# Varying a minibinder against an ABM domain-containing protein

Target, an ABM domain-containing protein from Actinomycetes: MPRDRQGDSVNFHVVAEYWLRTETSDEVLGHLARLAAASRNEPANLGYEYFRNVRNSLHVTILETYLDEAGFDAHRVSSHFEEIGKGKILPLLTERVVRTYTHEATT

Starting minibinder, 73 residues: QEYSIFELYGPGGSKRPAGLMIYLLSLAEQEDEELFRDFIEALRENGLEKEVIKLASRSKNKKKMYELYKKVR

Predicted complex (target, then binder):
Amino acid sequence: MPRDRQGDSVNFHVVAEYWLRTETSDEVLGHLARLAAASRNEPANLGYEYFRNVRNSLHVTILETYLDEAGFDAHRVSSHFEEIGKGKILPLLTERVVRTYTHEATT
Amino acid sequence: QEYSIFELYGPGGSKRPAGLMIYLLSLAEQEDEELFRDFIEALRENGLEKEVIKLASRSKNKKKMYELYKKVR
């Protein structure tokens, strides 16, 4: 009997932190809503959430979960990421940090 | 389209404890005590604190999380 795997396969998590500009923050949030909706339709996407930092309204955090790293790779080359993420959101940010994690509880 | 720490999942989103746990571990790794405290308070207000902490306790990265958690618990 397998003791601690199969049903809890390792998911691939992404924490993306965006810093906005005051003059374009509403525009970026509008684009982000569209990007989130499209990303949730990806076959490997298990979740795409974002929220604003209560201490800095120009700081937005995005939490993404994919079945595996290949799922995130597919996201990064998707038409919606190319058009909305790279084309409209990223040029308006003052800073961007992306961190990736595998959930290590299954080691 | 109003986004706050209380609306963690955005329009039509779900409350996914695993994603919230990963973010909590990330805040602990960055040693951002103030944002960590604010996030714990948001989890508490949404009834998610215990579940998220339980999930985080299964991670090998739990030490930094617990060090900060003791300060805000």
């Amino acid at each position: 009997m397998p003791r601690d795997r199969q049903g809890d396969s390792v998911n691939f998590h992404v924490v993306a932190e965006y810093w906005l500009r005051t003059e374009t923050s509403d525009e970026v949030l509008g684009h982000l809503a569209r990007l989130a909706a499209a990303s949730r339709n990806e076959p490997a996407n298990l979740g795409y959430e974002y929220f604003r930092n209560v201490r800095n309204s120009l700081h937005v955090t995005i939490l993404e979960t994919y079945l595996d790293e290949a799922g995130f790779d597919a996201h990064r080359v998707s038409s919606h990421f190319e058009e909305i993420g790279k084309g409209k959101i990223l040029p308006l940010l003052t800073e961007r940090v992306v961190r990736t994690y595998t959930h290590e509880a299954t080691t | 389209q109003e986004y706050s720490i209380f609306e963690l999942y955005g329009p039509g989103g779900s409350k996914r404890p695993a994603g919230l746990m990963i973010y909590l571990l990330s805040l602990a790794e960055q040693e951002d005590e103030e944002l960590f405290r604010d996030f714990i308070e948001a989890l508490r207000e949404n009834g998610l604190e215990k579940e998220v902490i339980k999930l985080a306790s299964r991670s090998k990265n739990k030490k930094k999380m617990y060090e900060l958690y003791k300060k805000v618990r």

The site lies mainly on the target's strands and adjoining loops. It combines a hydrophobic patch, including Val15, Phe51 and Leu63, with the rings of His13, Tyr101 and His103 and charged residues such as Glu49, Arg55 and Arg99. The binder meets it with its N-terminal loop, its first two helices and a later loop.

Every structure and effect described here is predicted, and none rests on a measurement. Mutations always refer to the binder. Each variant is made from and compared with the running best, initially the starting design.

## 1. Y23D

Q: How does Y23D alter the interaction between binder and target?

A: The predicted interaction is diminished, and the running best stays. Tyr23, in helix 1, rests against the target's Val15, Phe51, Thr61 and Leu63. With aspartate there, the binder cannot be placed reliably. A short, charged side chain is probably a poor substitute for a ring covering this largely nonpolar patch.

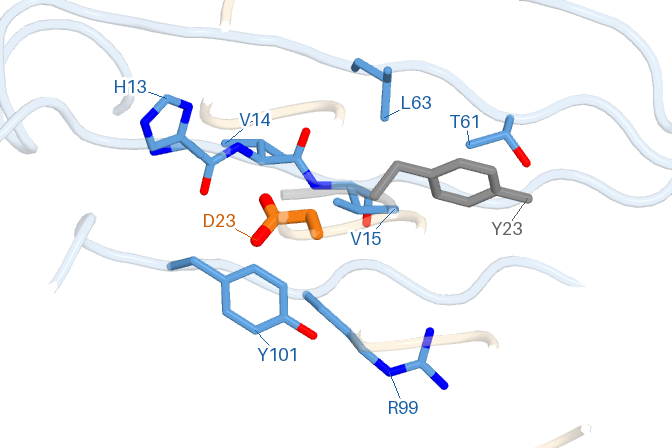
Y23D laid onto the earlier pose near target Val15, Thr61 and Leu63, with the old side chain gray, the new one orange and target residues blue. Throughout, dashed lines are the polar contacts of just the one model drawn; the text counts only contacts that most of the models share.

## 2. I5A

Q: Is I5A likely to improve, impair or maintain binding?

A: It is predicted to improve binding greatly, and is carried forward. Ile5, in the N-terminal loop, lies against target Phe51, whereas Ala5 only grazes target Arg52. Elsewhere, binder Gln30 and Ser59 gain hydrogen bonds to target Arg99 and His103, respectively. Removing a bulky branch may let the whole binder settle more favorably.

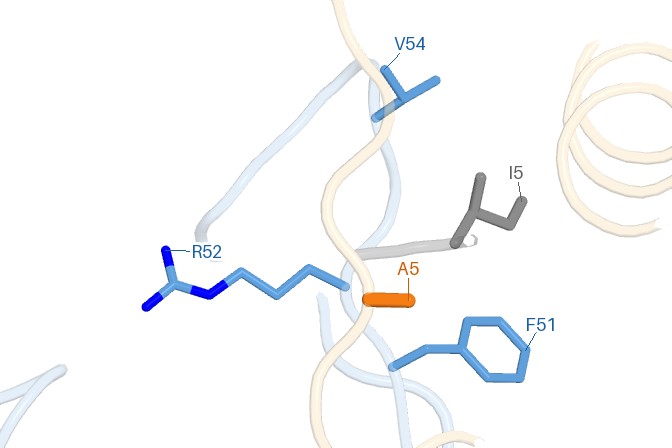
I5A beside target Phe51, Arg52 and Val54.

## 3. S4D

Q: Weaker or stronger: the binder with S4D?

A: Weaker, by prediction, so Ser4 stays. Neither serine nor aspartate keeps a lasting contact with the target from this loop position, so the contacts do not explain the loss.

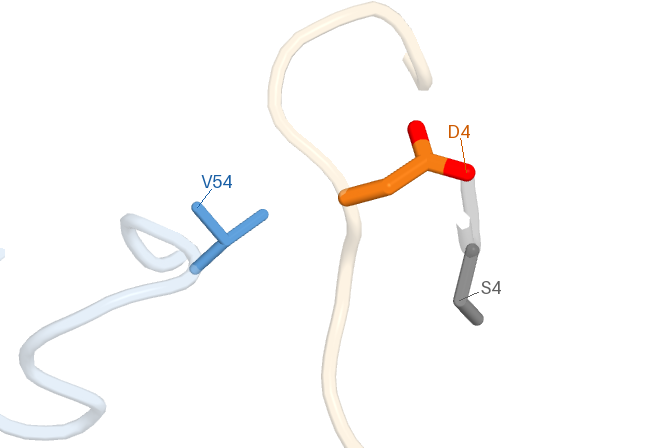
S4D near target Val54, with the old binder laid onto the new pose.

## 4. P11A

Q: Is binding preserved, improved or reduced following P11A?

A: Predicted binding is roughly preserved, and the running best keeps Pro11. Either residue at this loop position merely brushes target Arg40. Binder Arg16 loses its packing against target Gly47, its salt bridge to Glu49 and its hydrogen bond to Thr65, at little apparent cost.

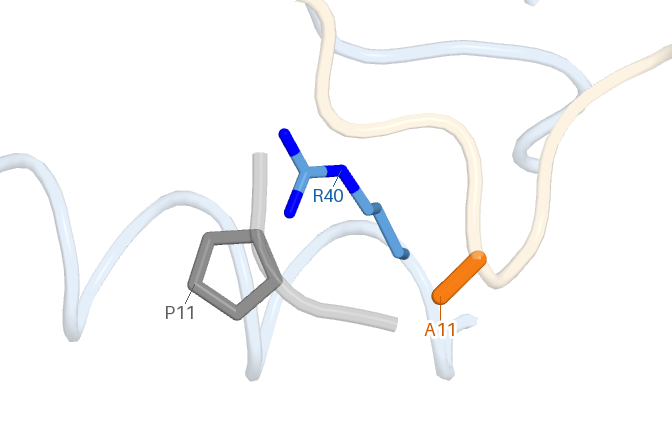
P11A near target Arg40, with the old binder laid onto the new pose.

## 5. K60R

Q: What would you expect if the binder carried K60R?

A: Expect weaker binding, so Lys60 is retained. In the running best, this loop lysine only skims target Asp4, and arginine skims Asp4 and Gln6. The charge is unchanged, and such faint contacts offer no clear explanation.

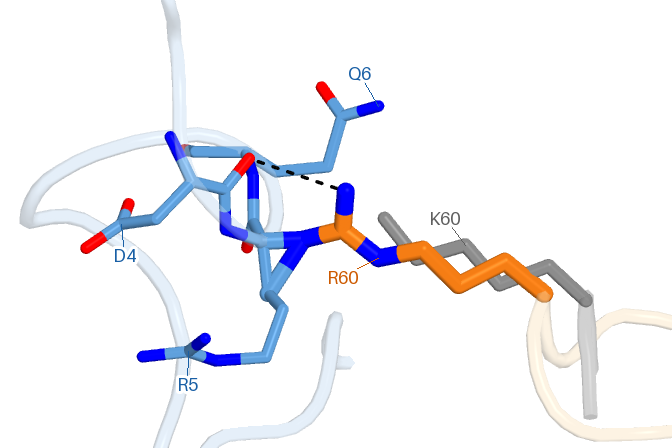
K60R beside target Asp4, Arg5 and Gln6.

## 6. D38A

Q: Would D38A be a step backward?

A: Yes, predicted binding worsens sharply, and Asp38 stays. This helix 2 aspartate packs against target Arg55 and forms a salt bridge with it, while alanine hardly reaches target Val54. Binder Leu35 gains contact with target Asn53, but Leu8 leaves target Phe51 and Ser26 loses its hydrogen bond to target Tyr101. The charge pair may help hold the wider interface in register.

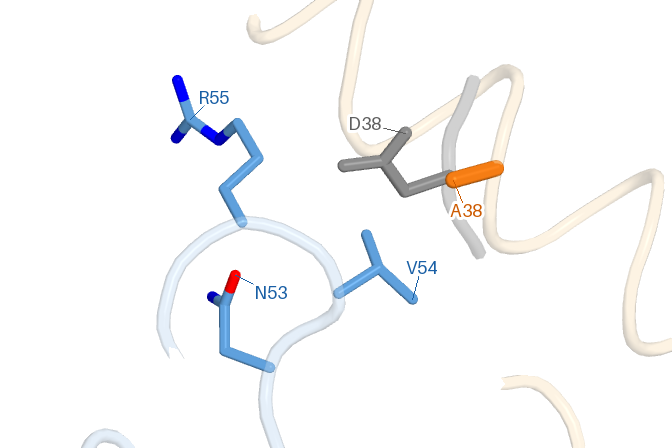
D38A beside target Asn53, Val54 and Arg55.

## 7. M21S

Q: How does M21S alter the interaction with the target?

A: The modelled interaction is greatly diminished, so Met21 remains. From helix 1, methionine lies against target His103. Serine makes no lasting contact, and binder Ser59 also loses its hydrogen bond to that histidine. Serine is probably too short to replace a flexible, nonpolar chain against the ring.

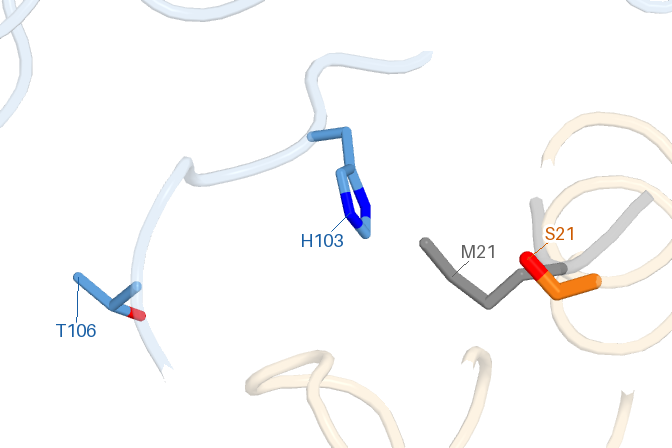
M21S beside target His103 and Thr106.

## 8. Y3S, F6D and I22R

Q: Are Y3S, F6D and I22R together likely to improve, impair or maintain binding?

A: They are predicted to impair it severely, and none is kept. Beforehand, loop residues Tyr3 and Phe6 rest on target Val54 and Arg52, respectively, and Ile22 in helix 1 meets target His13 and His103. The variant has no dependable bound position. Trading nonpolar surface for polar and charged groups is a plausible cause, though no single mutation can be blamed.

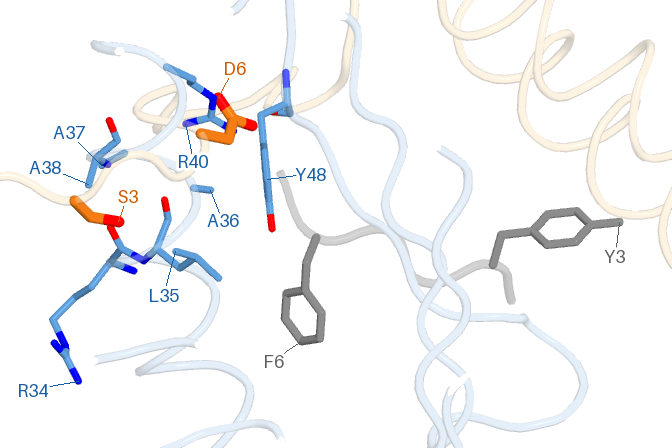
F6D and Y3S laid onto the earlier pose, with target Arg34, Arg40 and Tyr48 among the residues drawn.

## 9. A18L, L25R and E34Y

Q: Weaker or stronger: the binder with A18L, L25R and E34Y?

A: Stronger, by prediction, and all three join the running best. The old residues make only glancing contacts. In helix 1, Leu18 now packs against target His13 and His103, while Arg25 lies on target Tyr101 and hydrogen bonds to the backbone of Thr102. Tyr34, in helix 2, has no steady partner.

Binder Arg58 and Lys60 gain backbone hydrogen bonds to target Thr106 and Glu104, respectively, although Ser59 loses its bond to target His103. The longer reach from helix 1 may help, but the credit belongs to the set.

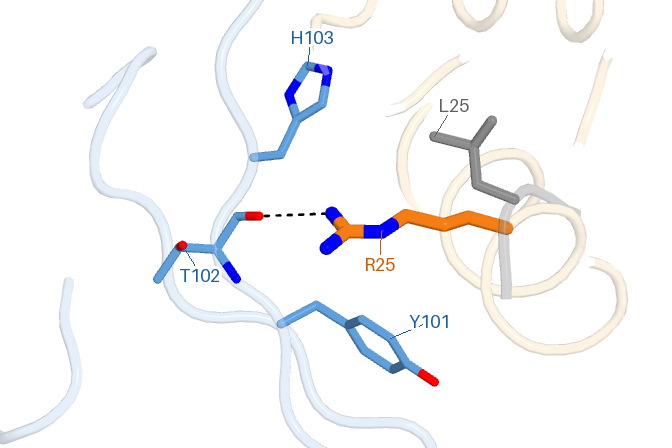
L25R beside target Tyr101, Thr102 and His103.

## 10. Y3V, I22E and Q30D

Q: Is binding preserved, improved or reduced following Y3V, I22E and Q30D?

A: Predicted binding is much reduced, and the running best stands. There, loop residue Tyr3 contacts target Val54. In helix 1, Ile22 sits among target His13, Tyr101 and His103, and Gln30 hydrogen bonds to target Arg99. The variant yields no reliable complex. Burying a charge among rings could be costly, as could shortening the other side chains.

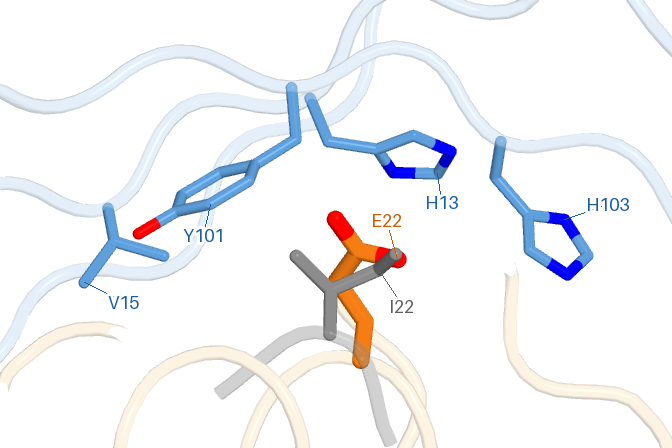
I22E laid onto the earlier pose near target His13, Val15, Tyr101 and His103.

## 11. Y3K, R16P and R58K

Q: What would you expect from Y3K, R16P and R58K together?

A: Expect far weaker binding, so the set is dropped. In the running best, Tyr3 meets target Val54, loop residue Arg16 engages target Gly47, Glu49 and Thr65, and Arg58 in helix 3 bonds through its backbone to target Thr106. The variant's placement is uncertain. Proline cannot form arginine's salt bridge and also restricts the backbone, but its share of the loss is unknown.

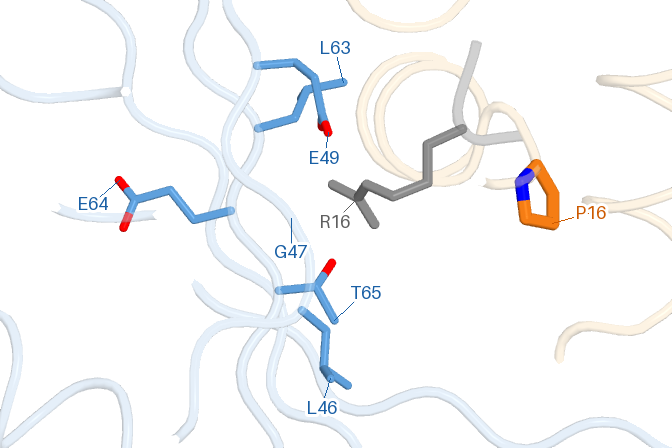
R16P laid onto the earlier pose near target Gly47, Glu49 and Thr65.

## 12. Y3E, G12D and S26I

Q: Would Y3E, G12D and S26I be a step backward?

A: Yes, a large one in predicted binding, and none is adopted. Alongside Tyr3's contact with target Val54, loop residue Gly12 pairs with the backbone of target Tyr50, and Ser26 in helix 1 hydrogen bonds to target Tyr101. No convincing arrangement emerges after mutation. Losing glycine's flexibility or serine's hydroxyl might contribute, but the effects cannot be separated.

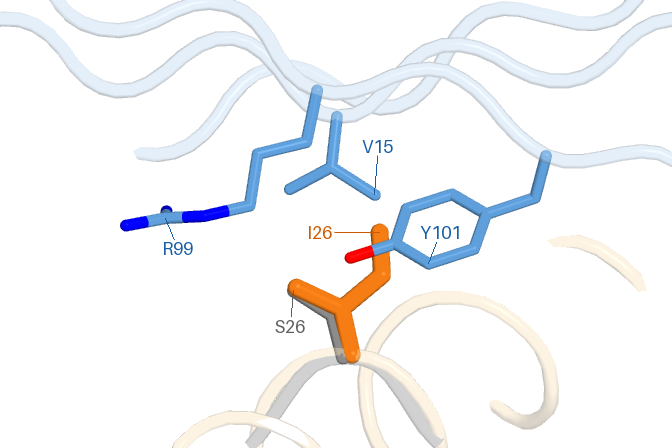
S26I laid onto the earlier pose near target Val15, Arg99 and Tyr101.

## 13. S14P

Q: How does S14P alter the interaction with the target?

A: The predicted interaction is greatly enhanced, making this the running best. Ser14 packs against target Glu49, which Pro14 only brushes, but its loop neighbors gain. Gly12 adds a backbone hydrogen bond to target Arg40, and Lys15 settles against target Glu49 and Phe51. Proline may stiffen the loop in a suitable shape, outweighing the lost contact between binder Leu18 and target His103.

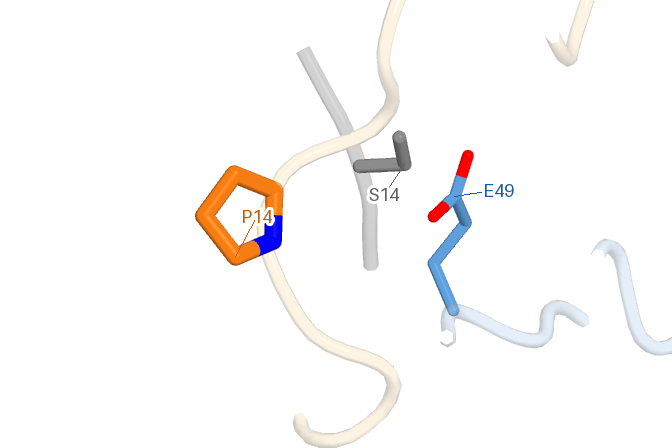
S14P beside target Glu49.

## 14. R58K

Q: Is R58K alone likely to improve, impair or maintain binding?

A: It is predicted to impair binding, so Arg58 stays. Both residues make the same backbone hydrogen bonds from helix 3 to target Thr106, and both are positively charged. The contacts leave this difference unexplained.

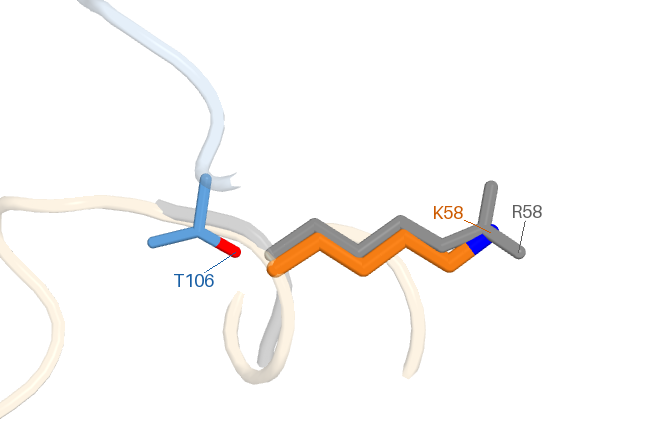
R58K beside target Thr106.

## 15. L20F, R25K and F39L

Q: Weaker or stronger: the binder with L20F, R25K and F39L?

A: Much weaker, as modelled, and the running best is unchanged. In helix 1, Phe20 packs against target Phe51 and Leu63, which Leu20 scarcely reaches. However, Lys25 gives up arginine's hold on target Tyr101 and Thr102 and only grazes His103. In helix 2, Leu39 loses phenylalanine's contact with target Phe51.

Binder Pro11 and Tyr23 gain contacts, while Lys15 loses its packing and Lys60 its backbone bond to target Glu104. The losses seem to outweigh the gains, though no mutation is isolated.

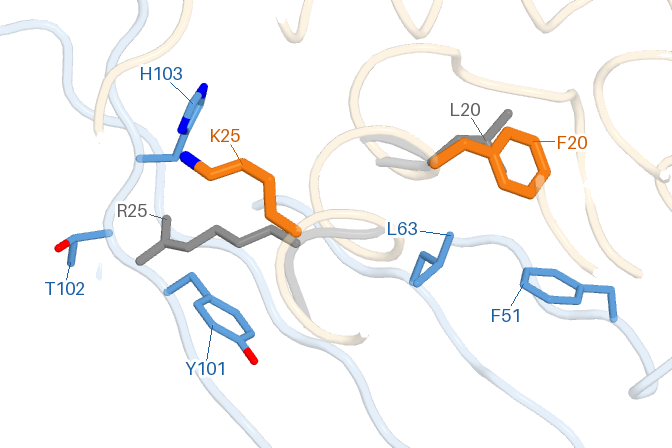
R25K and L20F beside target Phe51, Leu63, Tyr101, Thr102 and His103.

## 16. G12Y, S26F and K60H

Q: Is binding preserved, improved or reduced following G12Y, S26F and K60H?

A: Computed binding is greatly reduced, and the set is discarded. Beforehand, Gly12 bonds to target Arg40 and Tyr50, and Ser26 to target Tyr101. Lys60 lies along target Glu104 to Thr106, forming a salt bridge with the glutamate. The variant has no trustworthy pose. Large rings may crowd the two small positions, and mostly neutral histidine is a doubtful replacement for lysine.

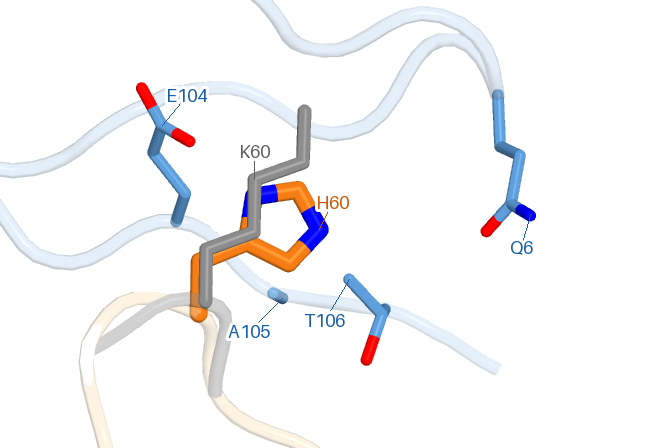
K60H beside target Gln6, Glu104, Ala105 and Thr106.

## 17. R16Y, R25L and Q30E

Q: What would you expect if R16Y, R25L and Q30E were applied?

A: Expect much weaker binding, so none is carried forward. Arg16 bonds to target Glu49 and Thr65, Arg25 to target Thr102, and Gln30 to target Arg99. After mutation, the binder's position is unresolved. Losing both arginines' hydrogen bond donors may matter, and any attraction between Glu30 and target Arg99 does not rescue the combination.

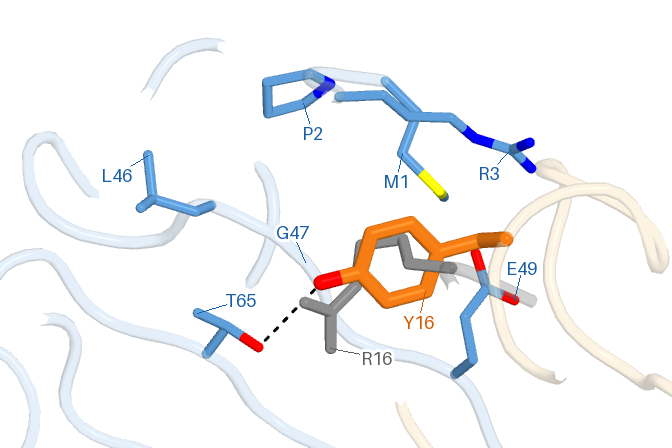
R16Y beside target Gly47, Glu49 and Thr65.

## 18. S59I

Q: Would S59I be a step backward?

A: Yes, predicted binding worsens greatly, and Ser59 stays. This loop serine lightly touches target His103 through Thr106. Isoleucine packs against His103, as binder Leu18 now does too, but binder Met21 and Ile22 both lose that histidine. The added bulk may displace better packing from helix 1.

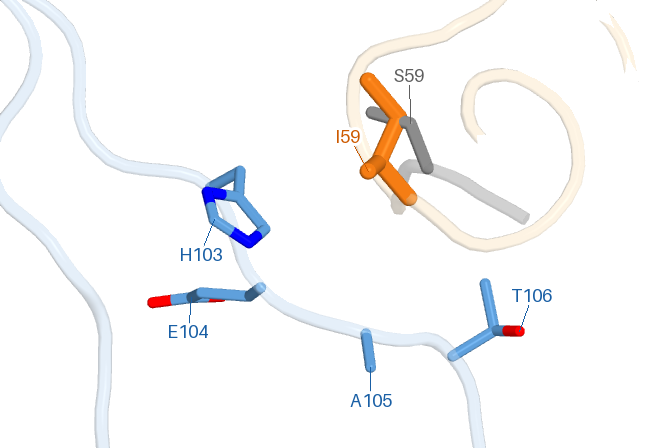
S59I beside target His103, Glu104, Ala105 and Thr106.

## The overall best

Variant 13 ranks highest, with predicted binding far better than the start and a confidently modelled interface. It carries I5A, S14P, A18L, L25R and E34Y.

Final sequence: QEYSAFELYGPGGPKRPLGLMIYLRSLAEQEDEYLFRDFIEALRENGLEKEVIKLASRSKNKKKMYELYKKVR

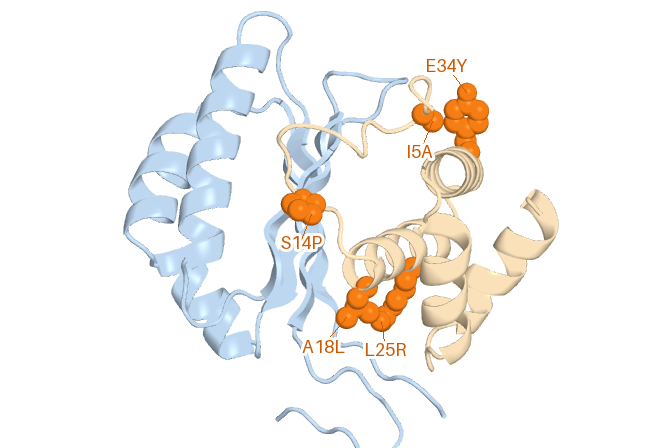
The final complex, with the target pale blue, the binder pale orange and side chains that differ from the start as orange spheres.

## What this target wants from a binder

On binder helix 1, the predictions favor an aromatic ring at 23 over the target's hydrophobic patch and a long nonpolar side chain at 21 against target His103. On helix 2, they favor an acid at 38 facing target Arg55. In the N-terminal loop, they prefer a small residue at 5 and proline at 14, with the loop's backbone hydrogen bonding to target Tyr50, Arg52 and Val54.

Combined mutations give less direct support for binder Leu18 and Ile22 against the target's rings, Phe39 against target Phe51, and small Gly12 and Ser26. The same caution applies to Arg16, Arg25 and Gln30, whose long polar side chains reach target Glu49, Thr102 and Arg99, respectively.

The predictions disfavor charge in the nonpolar core, aspartate at 4 and isoleucine's bulk at 59. Even exchanging arginine and lysine at 58 or 60 carries a predicted cost. Overall, they favor a good fit across the whole interface over extra contact at any one residue.